Interviewer: The target is an L,D-transpeptidase from Paenibacillus, with this sequence: MWIYSIMSAGVLKAAPLEDNVSLVIDKSDHRLQVFLNETPVYYFAIATGKGSLTPEGEFKIANKVKNPWYLRKNIPGGDKKNPLGTRWMGLSVPNTGGYKYGIHGTNNPYSIGHSVSSGCIRMRNKDVEWLFRHIPIGTKVSIQQ

The starting minibinder is: MEAILKVTYDGVKFIVKAIPLSNKKAKFEIQRGKAIIEMIADYNPKTKTFRVANIPMMVHGKRVKVEAILPYDKGKITKLQVKIELDKSQ

Backbone model:
């Protein structure tokens, strides 16, 4: 299916003086920390995967999805039964395209602080919404322990 | 500067935007209803395009994959191209 495009004038964003932002996920503490220029500036409680299901290593934010569909069970974005909650931030785990492992919200905030997921990082919806607003695609993410 | 393409696939409407950020990177957004997927693509100088592919979406209970291509040459964009097809891996 082919449809012609509409070319529109864009605004070239001035390159701001951007501090280096990065994320560190500590599986043992169930914490996600935001770093600016090697200094931790925020942290959030998270849920992680059972056992070793959350991959450890150095990744990047590969994609960002507002109101993600839960494809496995065909649950629309925005539905209160959707276990992904309000936002998805995909991780660049090799050969996944950033759609298998991610940092996302939850419909079960009582799971936060526990190692209970199938491998993704869960956050309270308001916390992942904060990350989504401030953390750009390409941000380094270290998952430790 | 941005390109926008409204696409209907099997009665479902998608909005695809492609926004060059530099000569090396472009942002793509794909919207279906309340869902908005954002990605960054690297420029391919051999094809003179920015491209995203294998983006999973749902249409009428079936998984589809979306591909979008933005031709980009010497700072100019032209037709944004979008392909939507069933995801045979399901």
């Amino acid at each position: 299916m082919w449809i012609y495009s509409i070319m529109s004038a864009g605004v070239l964003k001035a390159a701001p003086l951007e501090d280096n932002v990065s994320l560190v996920i500590d599986k043992s503490d169930h914490r996600l920390q935001v770093f600016l220029n090697e200094t931790p500036v925020y942290y959030f409680a998270i849920a992680t995967g059972k056992g070793s299901l959350t991959p450890e290593g150095e990744f990047k934010i590969a994609n960002k999805v507002k109101n993600p569909w839960y494809l496995r069970k065909n649950i629309p974005g925005g539905d209160k039964k959707n276990p992904l909650g309000t936002r998805w931030m995909g991780l660049s785990v090799p050969n996944t395209g950033g759609y298998k492992y991610g940092i996302h919200g939850t419909n079960n905030p009582y799971s936060i602080g526990h190692s209970v997921s199938s491998g993704c990082i869960r956050m309270r919806n308001k916390d992942v919404e904060w990350l989504f607003r401030h953390i750009p695609i390409g941000t380094k993410v270290s998952i430790q322990q | 500067m941005e390109a926008i393409l409204k696409v209907t696939y099997d009665g479902v409407k998608f909005i695809v935007k492609a926004i060059p950020l530099s000569n090396k990177k472009a942002k793509f957004e794909i919207q279906r209803g309340k869902a908005i997927i954002e990605m960054i693509a690297d420029y391919n100088p051999k094809t003179k395009t920015f491209r995203v592919a294998n983006i999973p979406m749902m249409v009428h209970g079936k998984r589809v994959k979306v591909e979008a291509i933005l031709p980009y040459d010497k700072g100019k964009i032209t037709k944004l191209q979008v392909k939507i097809e069933l995801d045979k891996s399901q």

Designer: All structures and binding effects here are computed rather than measured, so they may be mistaken.

Interviewer: The first candidate makes the binder edits I4W, E38D and T78Y. What do the old residues touch?

Designer: Glu38 forms a backbone hydrogen bond with the target's Lys64 and rests against that residue and Ile137, while the binder's Ile4 and Thr78 have no lasting contact. The candidate is far inferior by the score, and no reliable bound arrangement emerges. Aspartate may be too short, or the new aromatics may disturb the binder's strands.

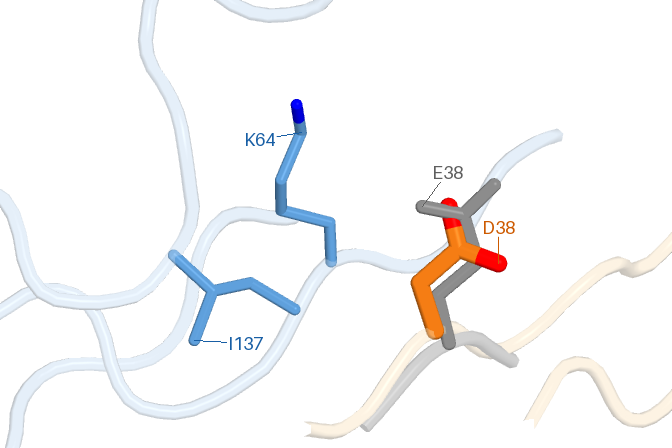
E38D beside target Lys64 and Ile137, with the old side chain gray, the new one orange and target residues blue. Here and below, any dashes link polar atoms that lie close in one sampled model; the discussion ignores those that don't recur across predictions.

Interviewer: What about I36W, E38G and I55L?

Designer: Ile36 shares the binder's fourth strand with Glu38, pairing backbones with target Lys66 and leaning on it. Binder Ile55 only grazes target Tyr99. These edits are predicted to be strongly deleterious, leaving the binder's placement uncertain. Flexible glycine could loosen the pairing strand, though its effect is not isolated.

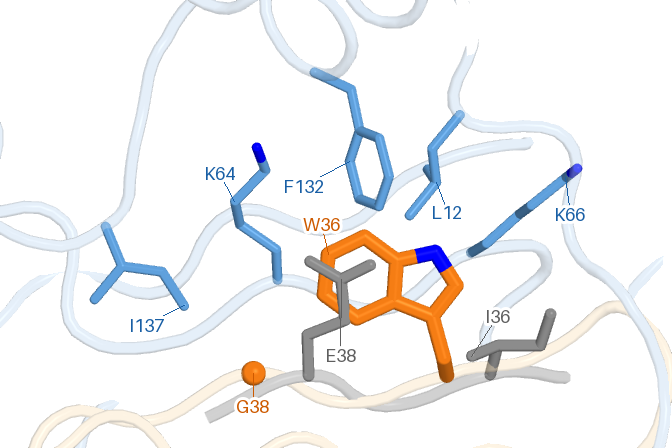
I36W and E38G with target Lys64, Lys66, Phe132 and Ile137.

Interviewer: And I36P with K79R?

Designer: Ile36 supplies that backbone bond to target Lys66, whereas binder Lys79 has no regular partner. By the score this is far inferior, and the complex cannot be modelled with confidence. Proline is the likelier cause, since it lacks an amide hydrogen and fits poorly into paired strands.

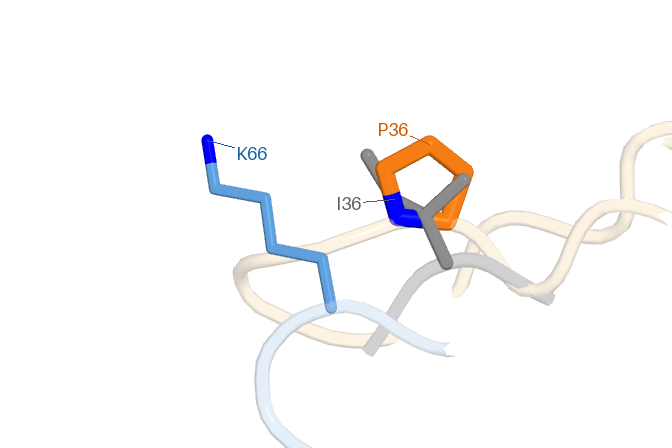
I36P near target Lys66, with the variant overlaid on the incumbent's pose.

Interviewer: How do Y9H, A35L and I40V fare?

Designer: Tyr9 makes no sustained contact, Ala35 brushes the target's Lys66, Asn67 and Trp69, and binder Ile40 lies against target Ile137. The prediction is strongly deleterious. The binder moves, and none of the edited positions holds on to the target. Leucine may crowd a tight spot, or valine may fall short of Ile137.

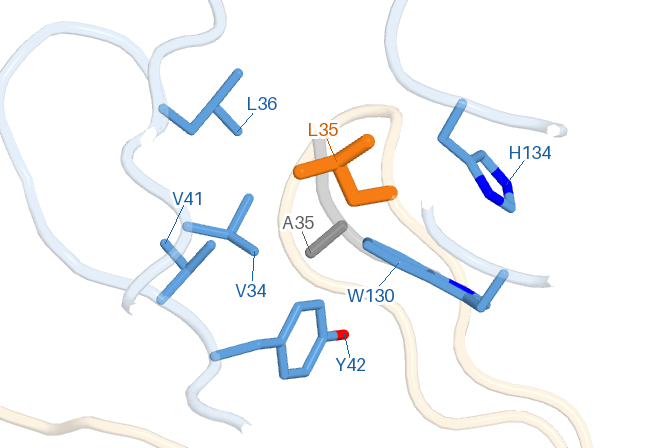
A35L with target Val34, Leu36, Val41, Tyr42, Trp130 and His134, the incumbent overlaid on the candidate's pose.

Interviewer: What does I37V do alone?

Designer: Ile37, in the fourth strand, sits against the target's Val65 and Tyr99. The edit is predicted to be beneficial, so this candidate becomes the incumbent. Valine keeps both partners. It retains the branching that favors strands, and being a carbon smaller may let it fit the patch more comfortably.

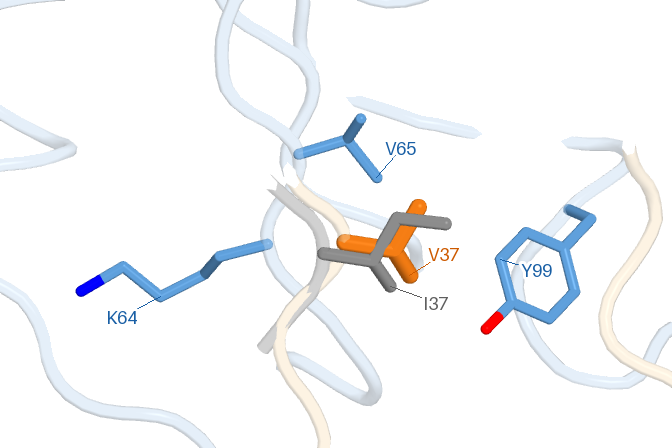
I37V among target Lys64, Val65 and Tyr99.

Interviewer: With Val37 in place, what about E38T?

Designer: Glu38 lies along the target's Lys64 and Ile137. Threonine is inferior by the score. The backbone bond survives, but both packing contacts go and the binder shifts. I infer that a long, acidic side chain suits this place beside a positively charged lysine.

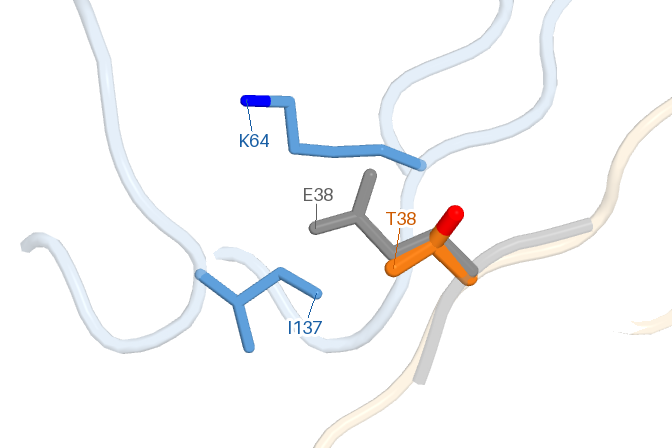
E38T next to target Lys64 and Ile137.

Interviewer: Suppose the edits are M1Q and E38D.

Designer: Met1, at the binder's tip, touches target Leu12, and Glu38 has the same partners as before. The pair is predicted to be highly deleterious. In an altered pose, Gln1 has no stable contact and Asp38 keeps only the backbone bond. Charge without reach may be insufficient, although losing methionine could also matter.

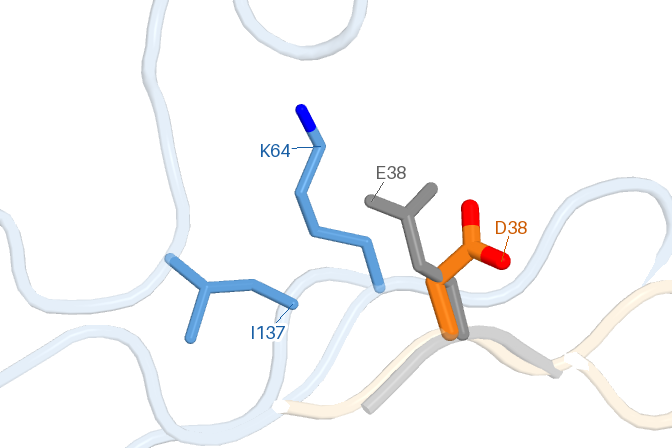
E38D alongside target Lys64 and Ile137.

Interviewer: What happens with L5A and M58Y?

Designer: Leu5 touches target Ile3, while Met58, in the binder's sixth strand, nestles among the target's loop residues Trp69, Leu71 and Asn74. This candidate is far inferior by the score. Tyrosine keeps those neighbors and adds a hydrogen bond to Asn74, yet binder Glu38 loses target Ile137, binder Pro56 loses target Leu71, and Ala5 disengages. A rigid ring may fit less well than pliable methionine, or alanine may weaken the fold.

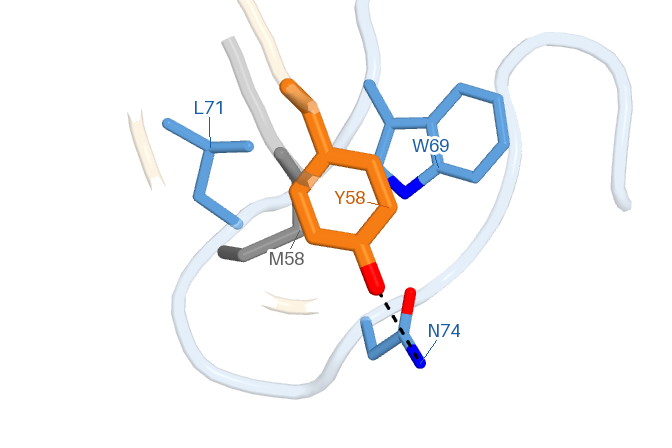
M58Y amid target Trp69, Leu71 and Asn74.

Interviewer: How about K6I and K34R?

Designer: Lys6 has no consistent contact. Lys34, in a binder loop, rests on target Asn67 and forms a backbone hydrogen bond to it. The combination is predicted to be deleterious. Arg34 preserves the bond but loses the packing as the binder moves, which suggests that positive charge alone is not what this position offers.

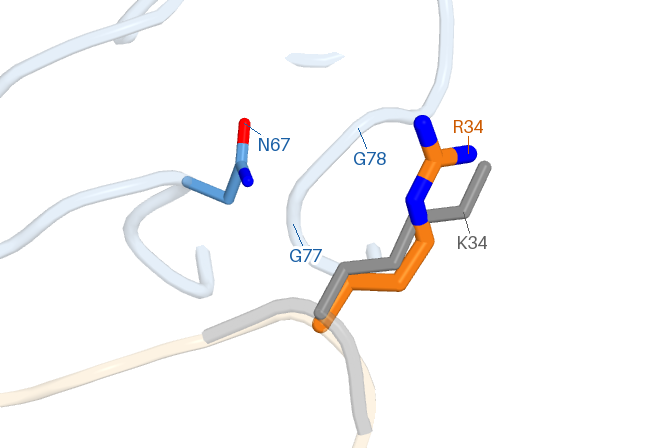
K34R near target Asn67, Gly77 and Gly78.

Interviewer: And L5F together with M39Q?

Designer: Leu5 meets target Ile3, and Met39, on the binder's fourth strand, only skims target Asn63, Tyr99 and Ile137. The result is superior by the score, and both edits enter the incumbent. Gln39 hydrogen-bonds to target Tyr99, although Phe5 has no persistent contact and Glu38 loses target Ile137. An amide may suit the tyrosine's polar edge, but phenylalanine could also help within the binder.

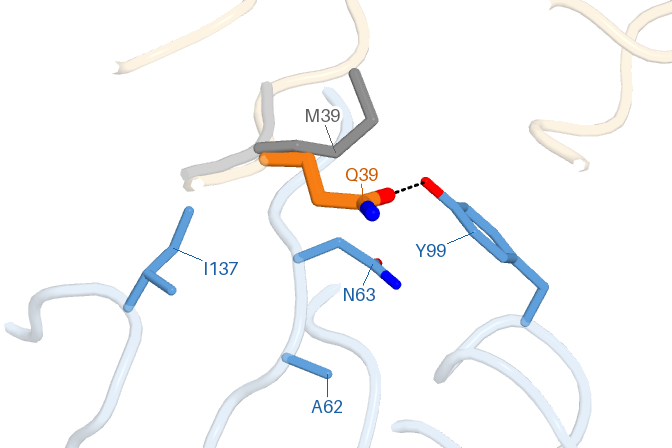
M39Q with target Ala62, Asn63, Tyr99 and Ile137.

Interviewer: What does R32W do?

Designer: Arg32, in the third strand, lies against target Trp69. Replacing it is predicted to be strongly deleterious. The new tryptophan still touches Trp69, but the binder sits differently. Arginine can lay its positive charge over an aromatic face, an attraction that a bulky neutral ring may not replace.

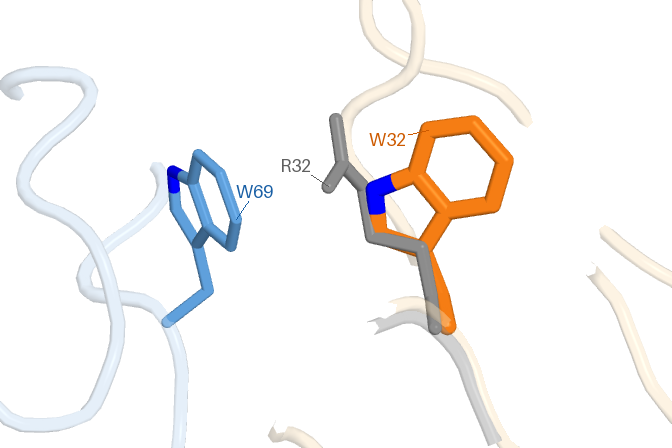
R32W beside target Trp69.

Interviewer: And R51K?

Designer: Arg51, in the fifth strand, has no steady partner on the target. The edit is predicted to be about neutral, and the incumbent stays. Lysine finds no partner either, though the pose changes. Keeping the charge at a site outside the interface plausibly costs little.

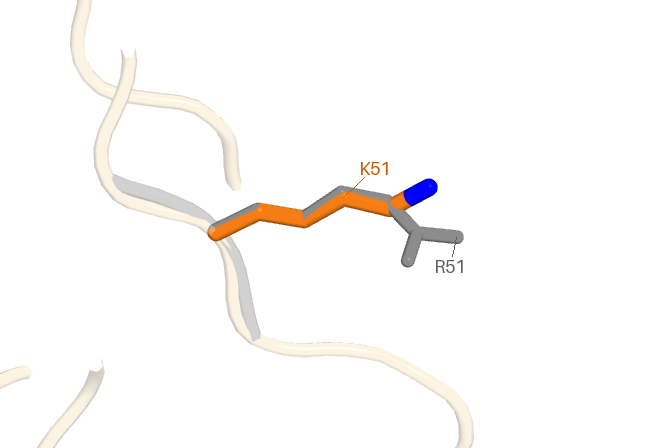
R51K, with no target residue near enough to draw.

Interviewer: What comes of A35T, M57S and P71T?

Designer: Ala35 lightly touches target Lys66 and Asn67, binder Met57 grazes target Leu71, and binder Pro71 has no lasting contact. This candidate is superior by the score and becomes the incumbent, with all three edits. Thr35 now presses against target Asn67 and hydrogen-bonds to its backbone, while Ser57 and Thr71 gain nothing. A small, strand-friendly residue with a hydroxyl seems well suited to position 35, but the gain belongs to the set.

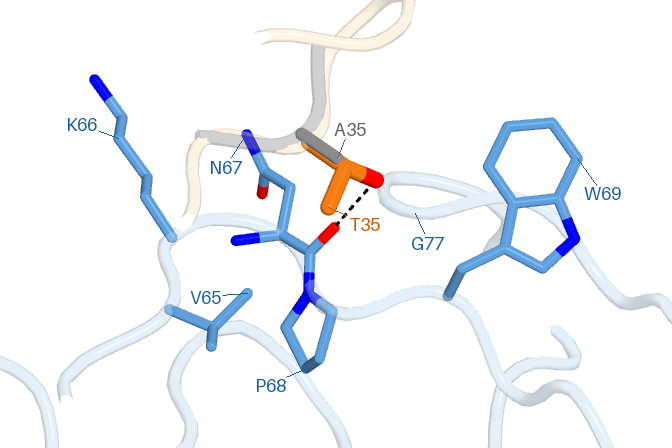
A35T with target Lys66, Asn67, Pro68 and Trp69.

Interviewer: How does I36T compare?

Designer: In this incumbent, Ile36 contributes just its backbone bond to target Lys66. The score is essentially level, so isoleucine stays. Threonine keeps the bond, although binder Lys34 stops resting on target Asn67. The position seems to need a backbone able to pair more than it needs a hydrophobic side chain.

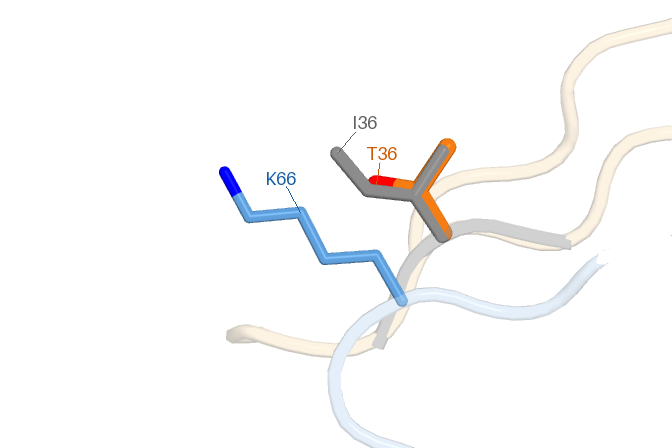
I36T next to target Lys66.

Interviewer: What about K34L, I36M and E38A?

Designer: The old residues make backbone bonds to target Asn67, Lys66 and Lys64 respectively, and Lys34 and Glu38 also lean on their partners. The set is predicted to be highly deleterious. The bonds persist, but that packing disappears. Binder Gln39 gains contact with target Asn63, and binder Ile55 with target Tyr99, apparently without making up for it.

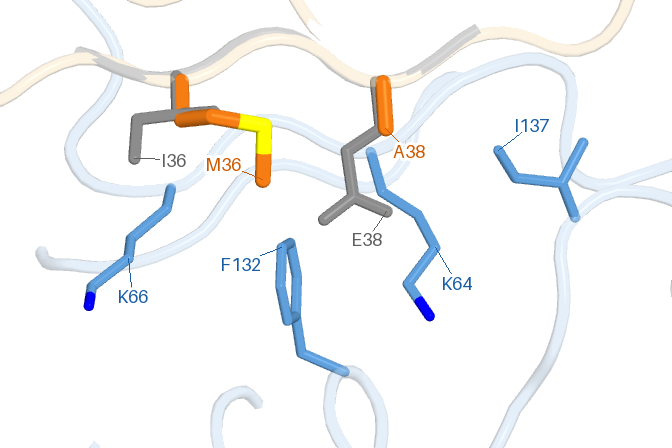
E38A and I36M with target Lys64, Lys66, Phe132 and Ile137.

Interviewer: And E38Y with N54I?

Designer: Glu38 pairs with and lies along target Lys64, while Asn54, in a binder loop, hardly reaches target Tyr99. By the score, the candidate is inferior. Tyr38 keeps the Lys64 contacts and adds target Phe132 as the binder repositions. Losing the negative charge may outweigh the extra packing, though N54I could contribute.

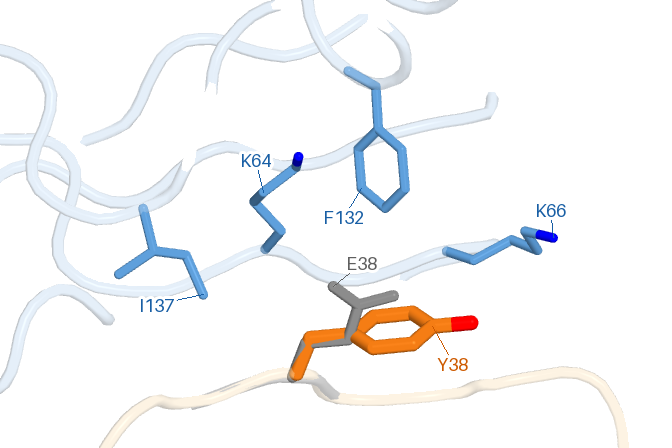
E38Y among target Lys64, Lys66, Phe132 and Ile137.

Interviewer: How do T35Y, V37W and E38G turn out?

Designer: On the target, the old residues engage Asn67, the Val65 and Tyr99 patch, and Lys64, in that order. The edits are predicted to be severely deleterious, and no dependable pose results. Large rings replacing compact side chains, together with a flexible glycine, probably disrupt the strand pairing.

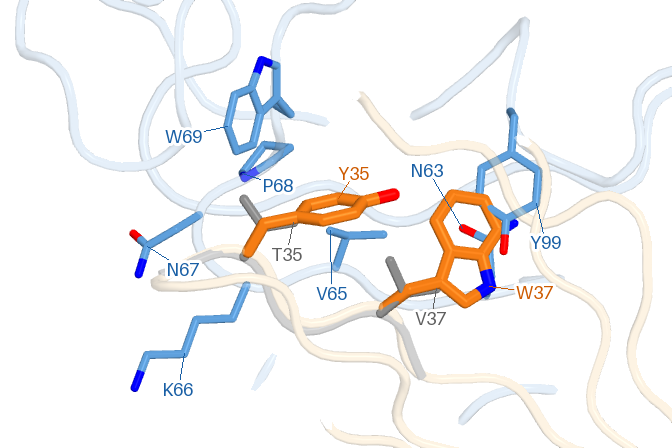
T35Y and V37W near target Val65, Asn67, Trp69 and Tyr99, with the variant overlaid on the incumbent's pose.

Interviewer: Which design is best overall?

Designer: The incumbent carrying L5F, A35T, I37V, M39Q, M57S and P71T is far superior to the start by the score, and its interface is confidently predicted. Its sequence is: MEAIFKVTYDGVKFIVKAIPLSNKKAKFEIQRGKTIVEQIADYNPKTKTFRVANIPSMVHGKRVKVEAILTYDKGKITKLQVKIELDKSQ

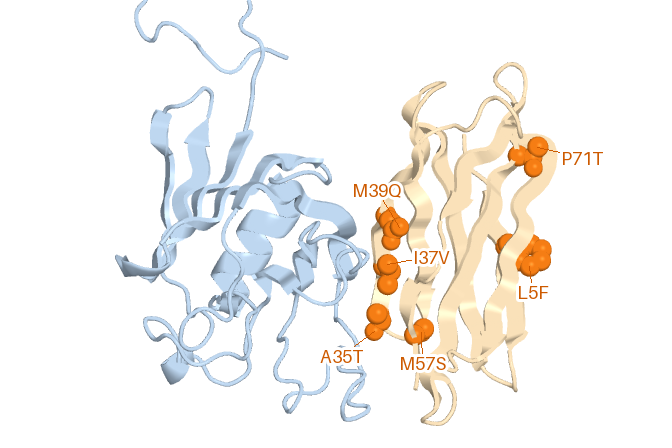
The whole final complex, with the target pale blue, the binder pale orange and side chains that differ from the start as orange spheres.

Interviewer: What does this target want from a binder?

Designer: The predictions favor a strand whose positions 36 and 38 pair backbones with the target's Lys66 and Lys64. Along it, they favor compact valine at 37 against target Val65 and Tyr99, and long, acidic glutamate at 38 beside target Lys64. Polar threonine at 35 and glutamine at 39 offer hydrogen bonds to target Asn67 and Tyr99, though neither is assessed alone.

Around that strand, the favored binder keeps Arg32 on target Trp69, Lys34 on target Asn67, and hydrophobic Ile40 on target Ile137. Its Pro56, Met58 and Arg63 gather around target Leu71, with the flexible methionine also reaching target Trp69 and Asn74.

The predictions argue against tryptophan at 32 and against replacing Glu38. Less directly, since the evidence comes from combined edits, they disfavor proline or glycine in the pairing strand and bulky side chains at 35, 37 or 58.